User: A helical phenylalanine lies amid the site this nanobody is modelled to cover on putative thioredoxin 2 from Streptomyces coelicolor.

Target: MTSTVELTKENFDQTVTDNEFVLIDFWAEWCGPCKQFGPVYEKAAEANPDLVFGKVDTEAQPELAQAFGISSIPTLMIVREQVAVFAQPGALPEAALTDVIGQARKLDMDEVRKAVAEQQAQAGQNGQEGQEGQ

Starting nanobody: QVQLVETGGGSVQAGDSLTLSCAASERIDSFLPMGWYRQVPGKEREPVAALITKIVFTNYADSVEGRFTISRDNAKNTMYLRMSSLKPEDTAVYYCAAGRPGSDSGGYDYWGQGTQVTVSS

The two are predicted to dock like this:
């Protein structure tokens, strides 16, 4: 049984809409560090069956890679409750991936959604900043 | 046929702020990516900022991170680029762009006409 799922331009929207916690490994077959990260990612998927571990093959899905601005692989992204809360290039060792997952689980998503809503309200003032930093 | 229209460009002084708008003729949640590009004459268009419409995700070029903010208002079918702490190096024609899932163009199928931003010392 494969614990990871292939993400494509066809299923991406549904996957992130239907699931509250989705990880994404952007990878390619030619990428040595990606092949080293793959087993670490698969092991994490087995250890966290409550989470969706997606993989985007950037050679097969160039549109997704471009849409996310992927300039180096591997890149790990975490989407919680339709918010991208983590994005980092580079292969992670097992301990680091475990820590990142743990930190993502501990996020106060009410605080995160509040921050997002405040930012969106600023932008929606017809190009006027409501409360801006410098 | 989808149309994207940029407004809000102009001439400003270094250190000023400016907000660009991109009005879409369709619901922006029907696109997968949307973003801003810029072009200096004689150079290729370069990405500035992008978002994914179905999630909260933004991506910025290193040269603008911390100074520019991309956002959207789905009710108004409008995407924004708030540019603060502007530098002369930000002088360019700014384009908004959008794409649909399944596009063969690698993410962006639709482009606006561009709006000029000029930043003086």
């Amino acid at each position: 049984m494969t614990s990871t799922v292939e993400l494509t331009k066809e299923n991406f929207d549904q996957t992130v809409t239907d699931n509250e916690f989705v990880l994404i490994d952007f990878w390619a077959e030619w990428c040595g560090p990606c092949k080293q990260f793959g087993p670490v990612y698969e092991k994490a998927a087995e250890a966290n069956p409550d989470l969706v571990f997606g993989k985007v093959d950037t050679e097969a899905q160039p549109e997704l890679a471009q849409a996310f601005g992927i300039s180096s692989i591997p890149t790990l992204m975490i989407v919680r409750e339709q918010v991208a809360v983590f994005a980092q290039p580079g292969a992670l060792p097992e301990a680091a991936l475990t820590d990142v997952i743990g930190q993502a689980r501990k996020l106060d998503m009410d605080e995160v959604r509040k921050a997002v809503a405040e930012q969106q309200a600023q932008a929606g003032q017809n190009g006027q900043e409501g409360q801006e930093g410098q | 046929q989808v149309q994207l229209v940029e407004t809000g460009g102009g001439s400003v002084q270094a250190g000023d702020s400016l907000t660009l708008s991109c009005a879409a003729s369709e619901r922006i949640d029907s696109f997968l990516p949307m973003g801003w590009y810029r072009q200096v004459p004689g150079k290729e268009r370069e990405p500035v900022a992008a978002l994914i419409t179905k999630i909260v995700f933004t991506n910025y070029a290193d040269s603008v991170e911390g100074r520019f903010t991309i956002s959207r208002d789905n009710a108004k079918n409008t995407m924004y680029l708030r540019m603060s702490s502007l530098k002369p190096e930000d002088t360019a024609v700014y384009y908004c762009a959008a794409g649909r899932p399944g596009s063969d163009s690698g993410g962006y199928d639709y482009w606006g006409q561009g709006t000029q931003v000029t930043v003086s010392s």

How do they meet?

Advisor: That phenylalanine is the target's F68, and the binder's CDR2 residues I52, I55 and F57 gather around it. All structures and outcomes here are computed predictions, not laboratory measurements.

User: What about I to L at position 55? The isoleucine rests against target V16, F68, V79 and Q82.

Advisor: The modelled interaction gets weaker, and the mutant cannot be placed reliably. Leucine is just as oily but branches farther from the backbone, so shape probably matters here.

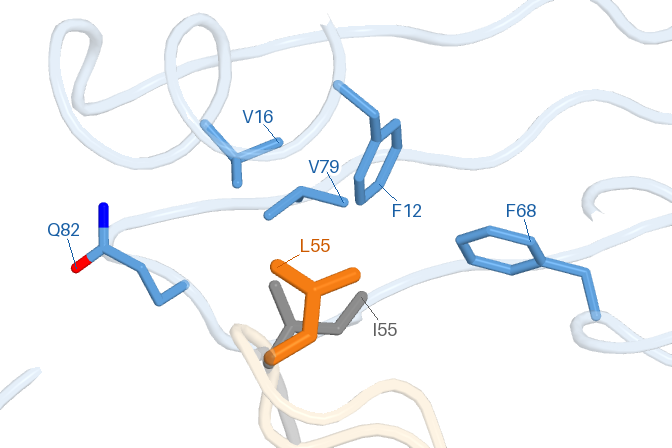
I to L at position 55, with the old side chain gray, the new one orange, and target F12, V16, F68, V79 and Q82 blue. In every panel, a dashed line is a polar contact in that particular model; the text goes by what most predictions agree on, which may be fewer bonds.

User: And F to L at position 57, where the ring meets target F68, M77 and A84?

Advisor: That is expected to hurt badly. No dependable binding arrangement emerges, perhaps because leucine cannot cover this nonpolar patch as a broad ring does.

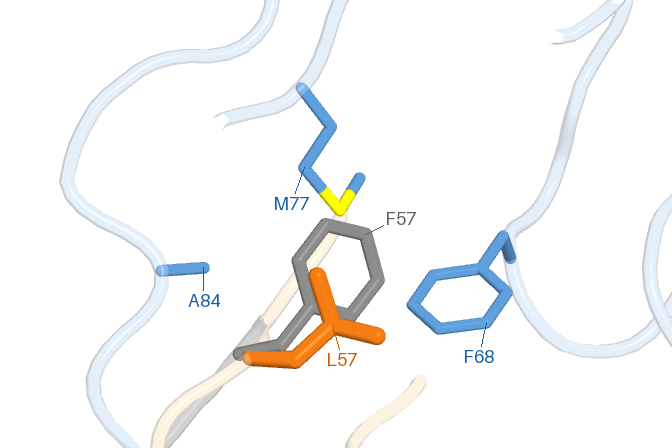
F to L at position 57, overlaid on the earlier pose, with target F68, M77 and A84.

User: Binder I52 touches target A67 and F68. What does I to M at position 52 do?

Advisor: It makes the modelled interaction much weaker and leaves the docking uncertain. A long, flexible side chain may fit against this helix less well than a compact, branched one.

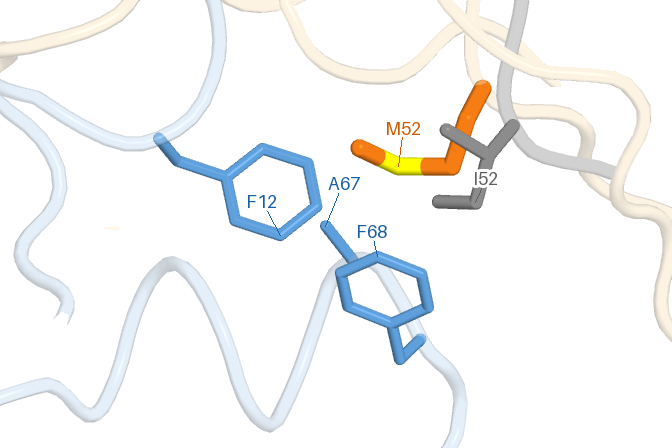
I to M at position 52, near target F12, A67 and F68.

User: In CDR3, D104 sits near the target's similarly charged E63. How does D to R at position 104 fare?

Advisor: The modelled interaction is essentially unchanged, so the aspartate stays. Arginine finds no lasting partner, and the apparent repulsion probably costs little.

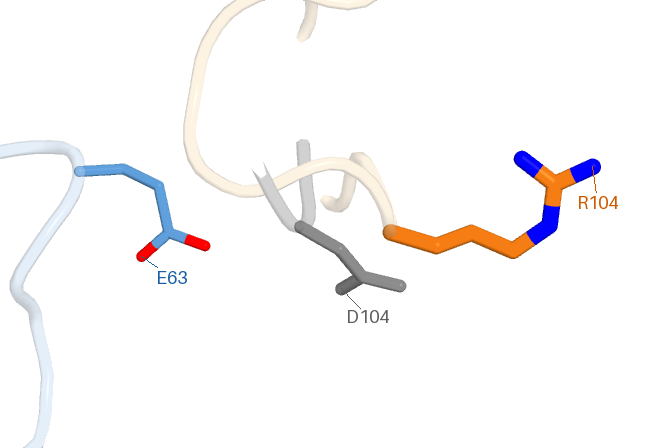
D to R at position 104, with target E63.

User: Suppose I to E at position 55 comes with P to H at position 101. I55 has its mostly nonpolar contacts, while P101 in CDR3 grazes target K9 and D13.

Advisor: Together they are expected to hurt greatly, and the complex becomes uncertain. Burying a charge beside target V16, F68 and V79 is a plausible cause, though the histidine may contribute.

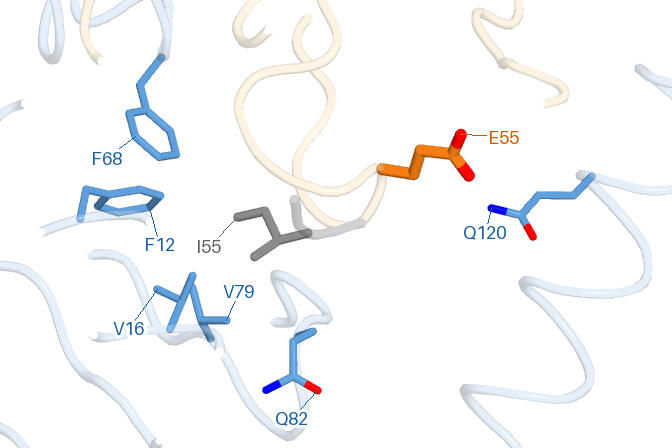
I to E at position 55, overlaid on the earlier pose, with target residues including V16, F68 and V79.

User: What about F to S at position 57, replacing the ring against target F68, M77 and A84?

Advisor: The modelled interaction gets far weaker, with no trustworthy placement. Small, polar serine presumably leaves the patch uncovered.

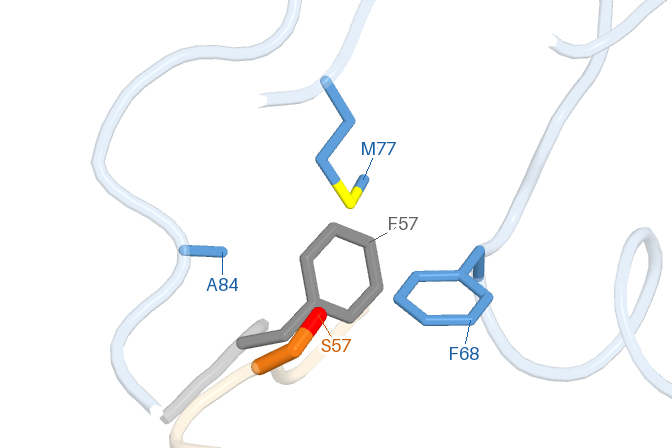
F to S at position 57, with target F68, M77 and A84.

User: And I to Y at position 52, at the contact with target A67 and F68?

Advisor: This is expected to hurt severely. The binder has no clear docked position. Since methionine also fares poorly, the space may suit only something of isoleucine's size and shape.

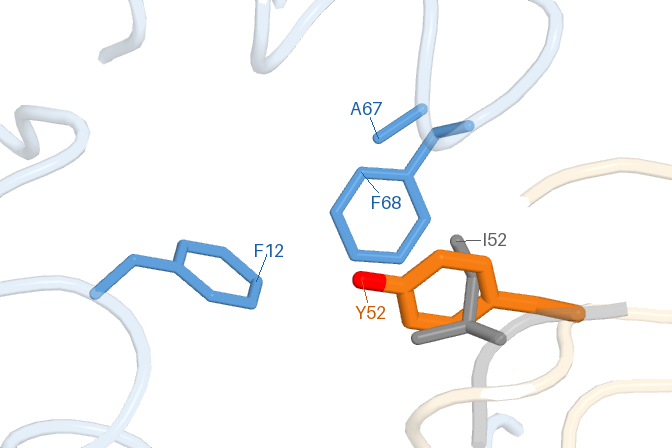
I to Y at position 52, beside target F12, A67 and F68.

User: N59 in CDR2 only brushes target F68 and G69. What happens with N to S at position 59?

Advisor: The modelled interaction weakens, and the mutant's placement is doubtful. Such light contacts do not readily explain the loss.

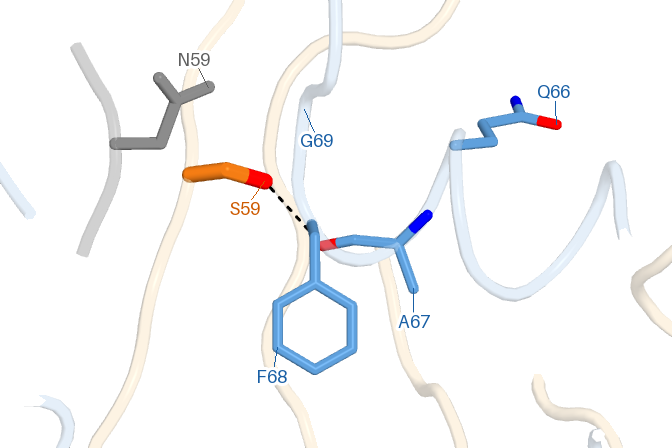
N to S at position 59, with target Q66, A67, F68 and G69.

User: How about F to Y at position 57, again at the patch of target F68, M77 and A84?

Advisor: The modelled interaction gets much stronger, and this mutant becomes the working design. Tyrosine keeps all three contacts and adds a hydrogen bond to the backbone of target F68. Unlike leucine or serine, it preserves the ring, which probably holds its hydroxyl within reach of that backbone.

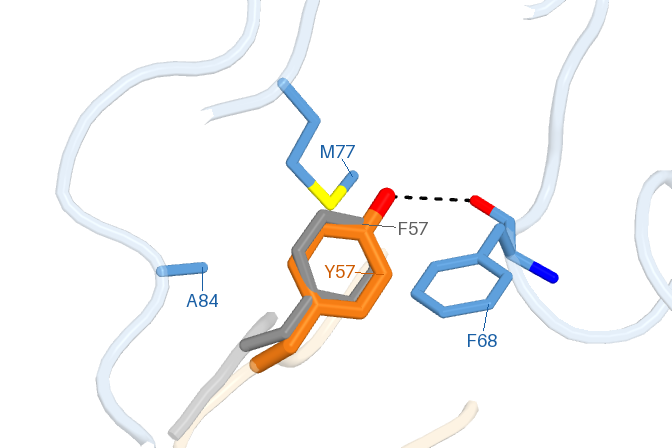
F to Y at position 57, against target F68, M77 and A84.

User: In CDR1, P33 leans on target A67. What does P to V at position 33 bring?

Advisor: It is expected to help, and it is carried forward. Valine still touches target A67, while binder L32 gains contact with target L64 and binder K54 forms a salt bridge with target D13. Removing proline's backbone constraint may let the loops settle more closely.

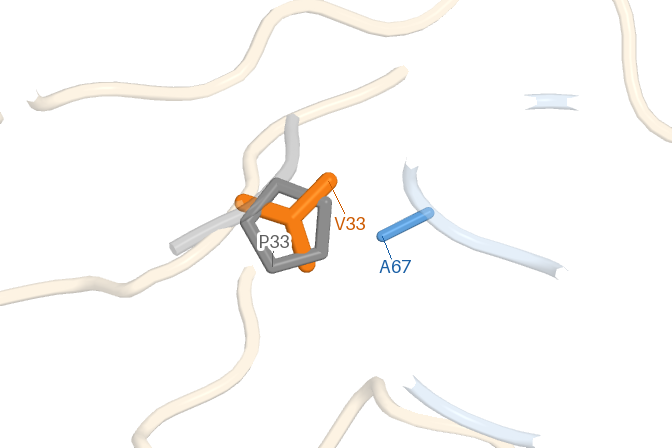
P to V at position 33, with target A67.

User: What about V to K at position 56? This CDR2 valine makes backbone hydrogen bonds with target Q82 and A84, and touches target V83 and V116.

Advisor: The modelled interaction becomes much weaker. The backbone bonds and V83 contact survive, but the V116 contact disappears, while binder framework residue R82 picks up target G124. A charged lysine probably suits the two target valines poorly.

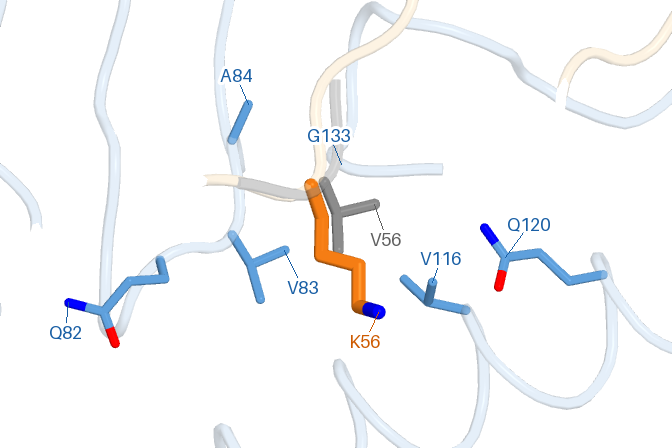
V to K at position 56, with target residues including Q82, V83, A84 and V116.

User: Take N to M at position 59 with D to S at position 104. In the working design, N59 hydrogen-bonds to the backbone of target A67 and touches F68 and G69, while D104 has no stable contact.

Advisor: The pair is expected to hurt. Methionine lies against target A67 and F68 without the hydrogen bond, serine skims target E63, and binder I55 loses contact with F68. Asparagine may offer a mix of reach and polarity that neither serine nor methionine matches at 59, but this mutant does not separate its two mutations.

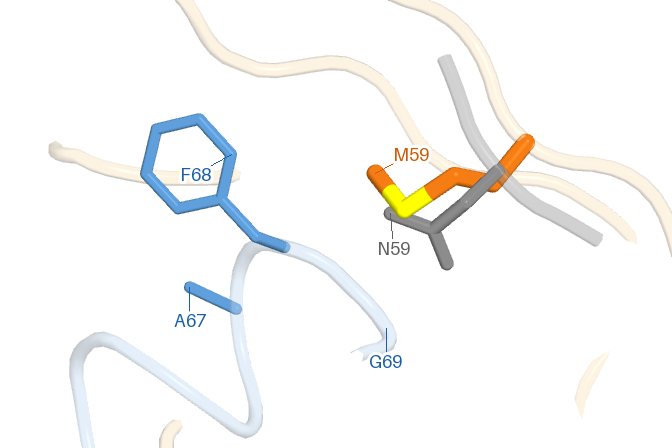
N to M at position 59, with target A67, F68 and G69.

User: And L to F at position 32 with T to V at position 53? L32 in CDR1 touches target L64, and T53 in CDR2 has no consistent partner.

Advisor: The modelled interaction strengthens, so both join the working design. F32 spans target F12, L64 and A67, while V53 still lacks a partner. Binder G102 gains a backbone hydrogen bond with target K9, although binder I52 loses a contact with target F12 and the K54 salt bridge goes. The larger ring plausibly covers more nonpolar surface, but neither mutation can be credited alone.

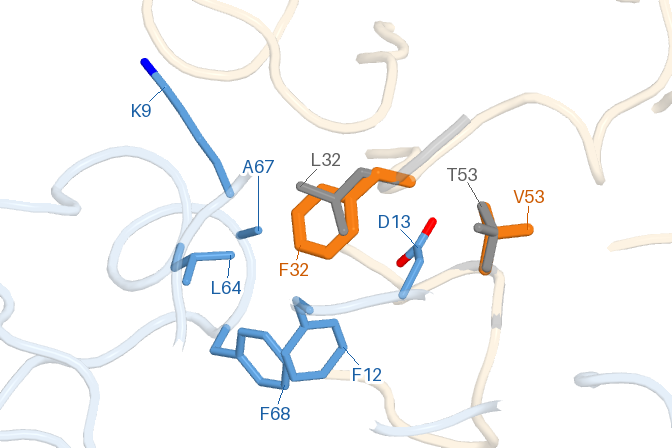
L to F at position 32 and T to V at position 53, with target residues including F12, L64 and A67.

User: What of I to N at position 55 with P to A at position 101? I55 still meets target V16, F68, V79 and Q82, and P101 lightly contacts target K9 and D13.

Advisor: They are expected to hurt a great deal, leaving no reliable complex. A polar amide probably suits that oily patch poorly, though losing the proline may also matter.

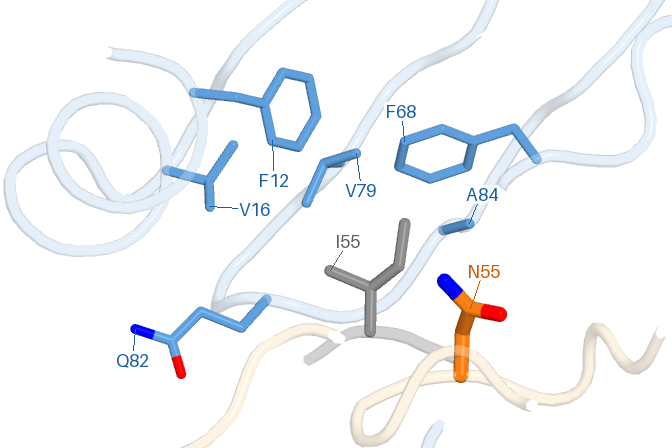
I to N at position 55, with target residues including V16, F68, V79 and Q82.

User: Consider Y to L at position 57 with G to A at position 102. Y57 covers its patch and bonds to target F68, while G102 in CDR3 bonds to target K9.

Advisor: The modelled interaction gets far weaker. The binder shifts and both hydrogen bonds vanish, although leucine still touches target F68, M77 and A84, and binder I55 gains target F12. This fits the apparent need for a ring at 57, with alanine's share unresolved.

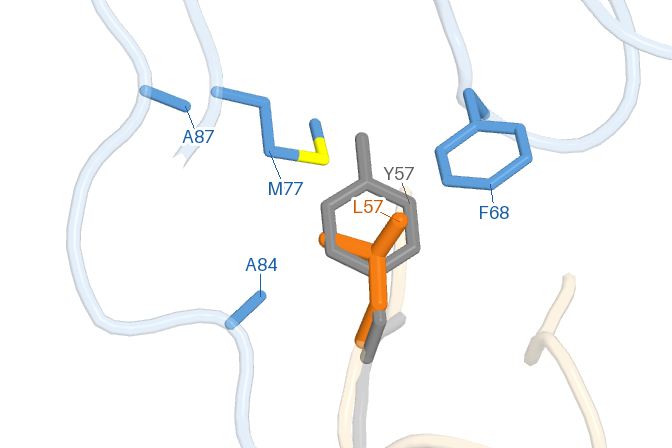
Y to L at position 57, with target F68, M77, A84 and A87.

User: How about T to H at position 58 with S to D at position 103? T58 in CDR2 makes no lasting contact, and the backbone of S103 in CDR3 hydrogen-bonds to target K9.

Advisor: That combination is expected to hurt, so neither mutation is kept. Histidine finds no partner and aspartate retains the backbone bond, so the contacts leave the loss unexplained.

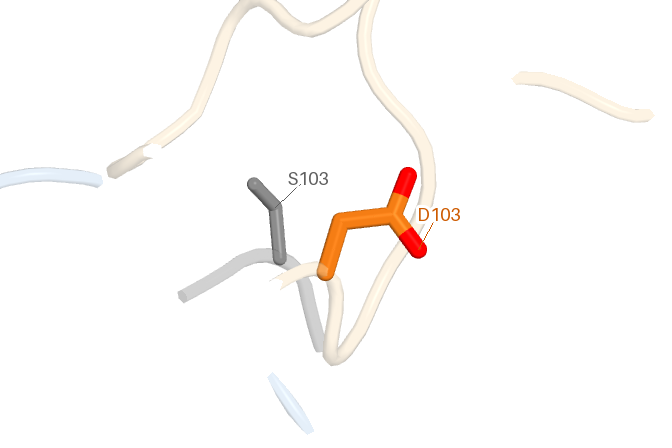
S to D at position 103, with no target residue near enough to draw.

User: Which design comes out best overall?

Advisor: The one with F to Y at position 57, P to V at position 33, L to F at position 32 and T to V at position 53. Its modelled interaction is much stronger than the starting design's, and its interface is predicted with confidence.

Its sequence: QVQLVETGGGSVQAGDSLTLSCAASERIDSFFVMGWYRQVPGKEREPVAALIVKIVYTNYADSVEGRFTISRDNAKNTMYLRMSSLKPEDTAVYYCAAGRPGSDSGGYDYWGQGTQVTVSS

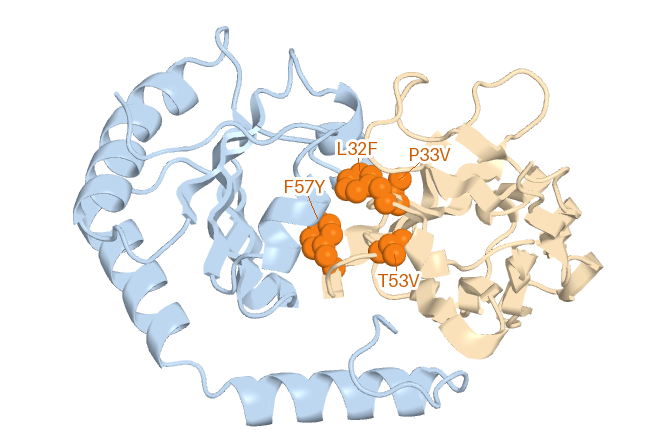
The whole final complex, with the target pale blue, the binder pale orange and the changed side chains as orange spheres.

User: What does this target want from a binder?

Advisor: The predictions favor a closely fitted CDR2 around target F68. That means isoleucines at binder positions 52 and 55, a nonpolar valine at 56 with its backbone paired to the target strand, and above all tyrosine at 57, supplying both a ring and a hydrogen bond. Asparagine at 59 adds bonds to the target backbone.

In CDR1 they favor valine at 33 and, with V53 alongside in CDR2, phenylalanine at 32. In CDR3, G102 and S103 reach target K9 through their backbones, while reversing the charge at 104 brings no predicted gain.

They disfavor losing the ring at 57, longer or bulkier side chains at 52, lysine at 56, and even a change to leucine at 55, where polar side chains are probably unwelcome too.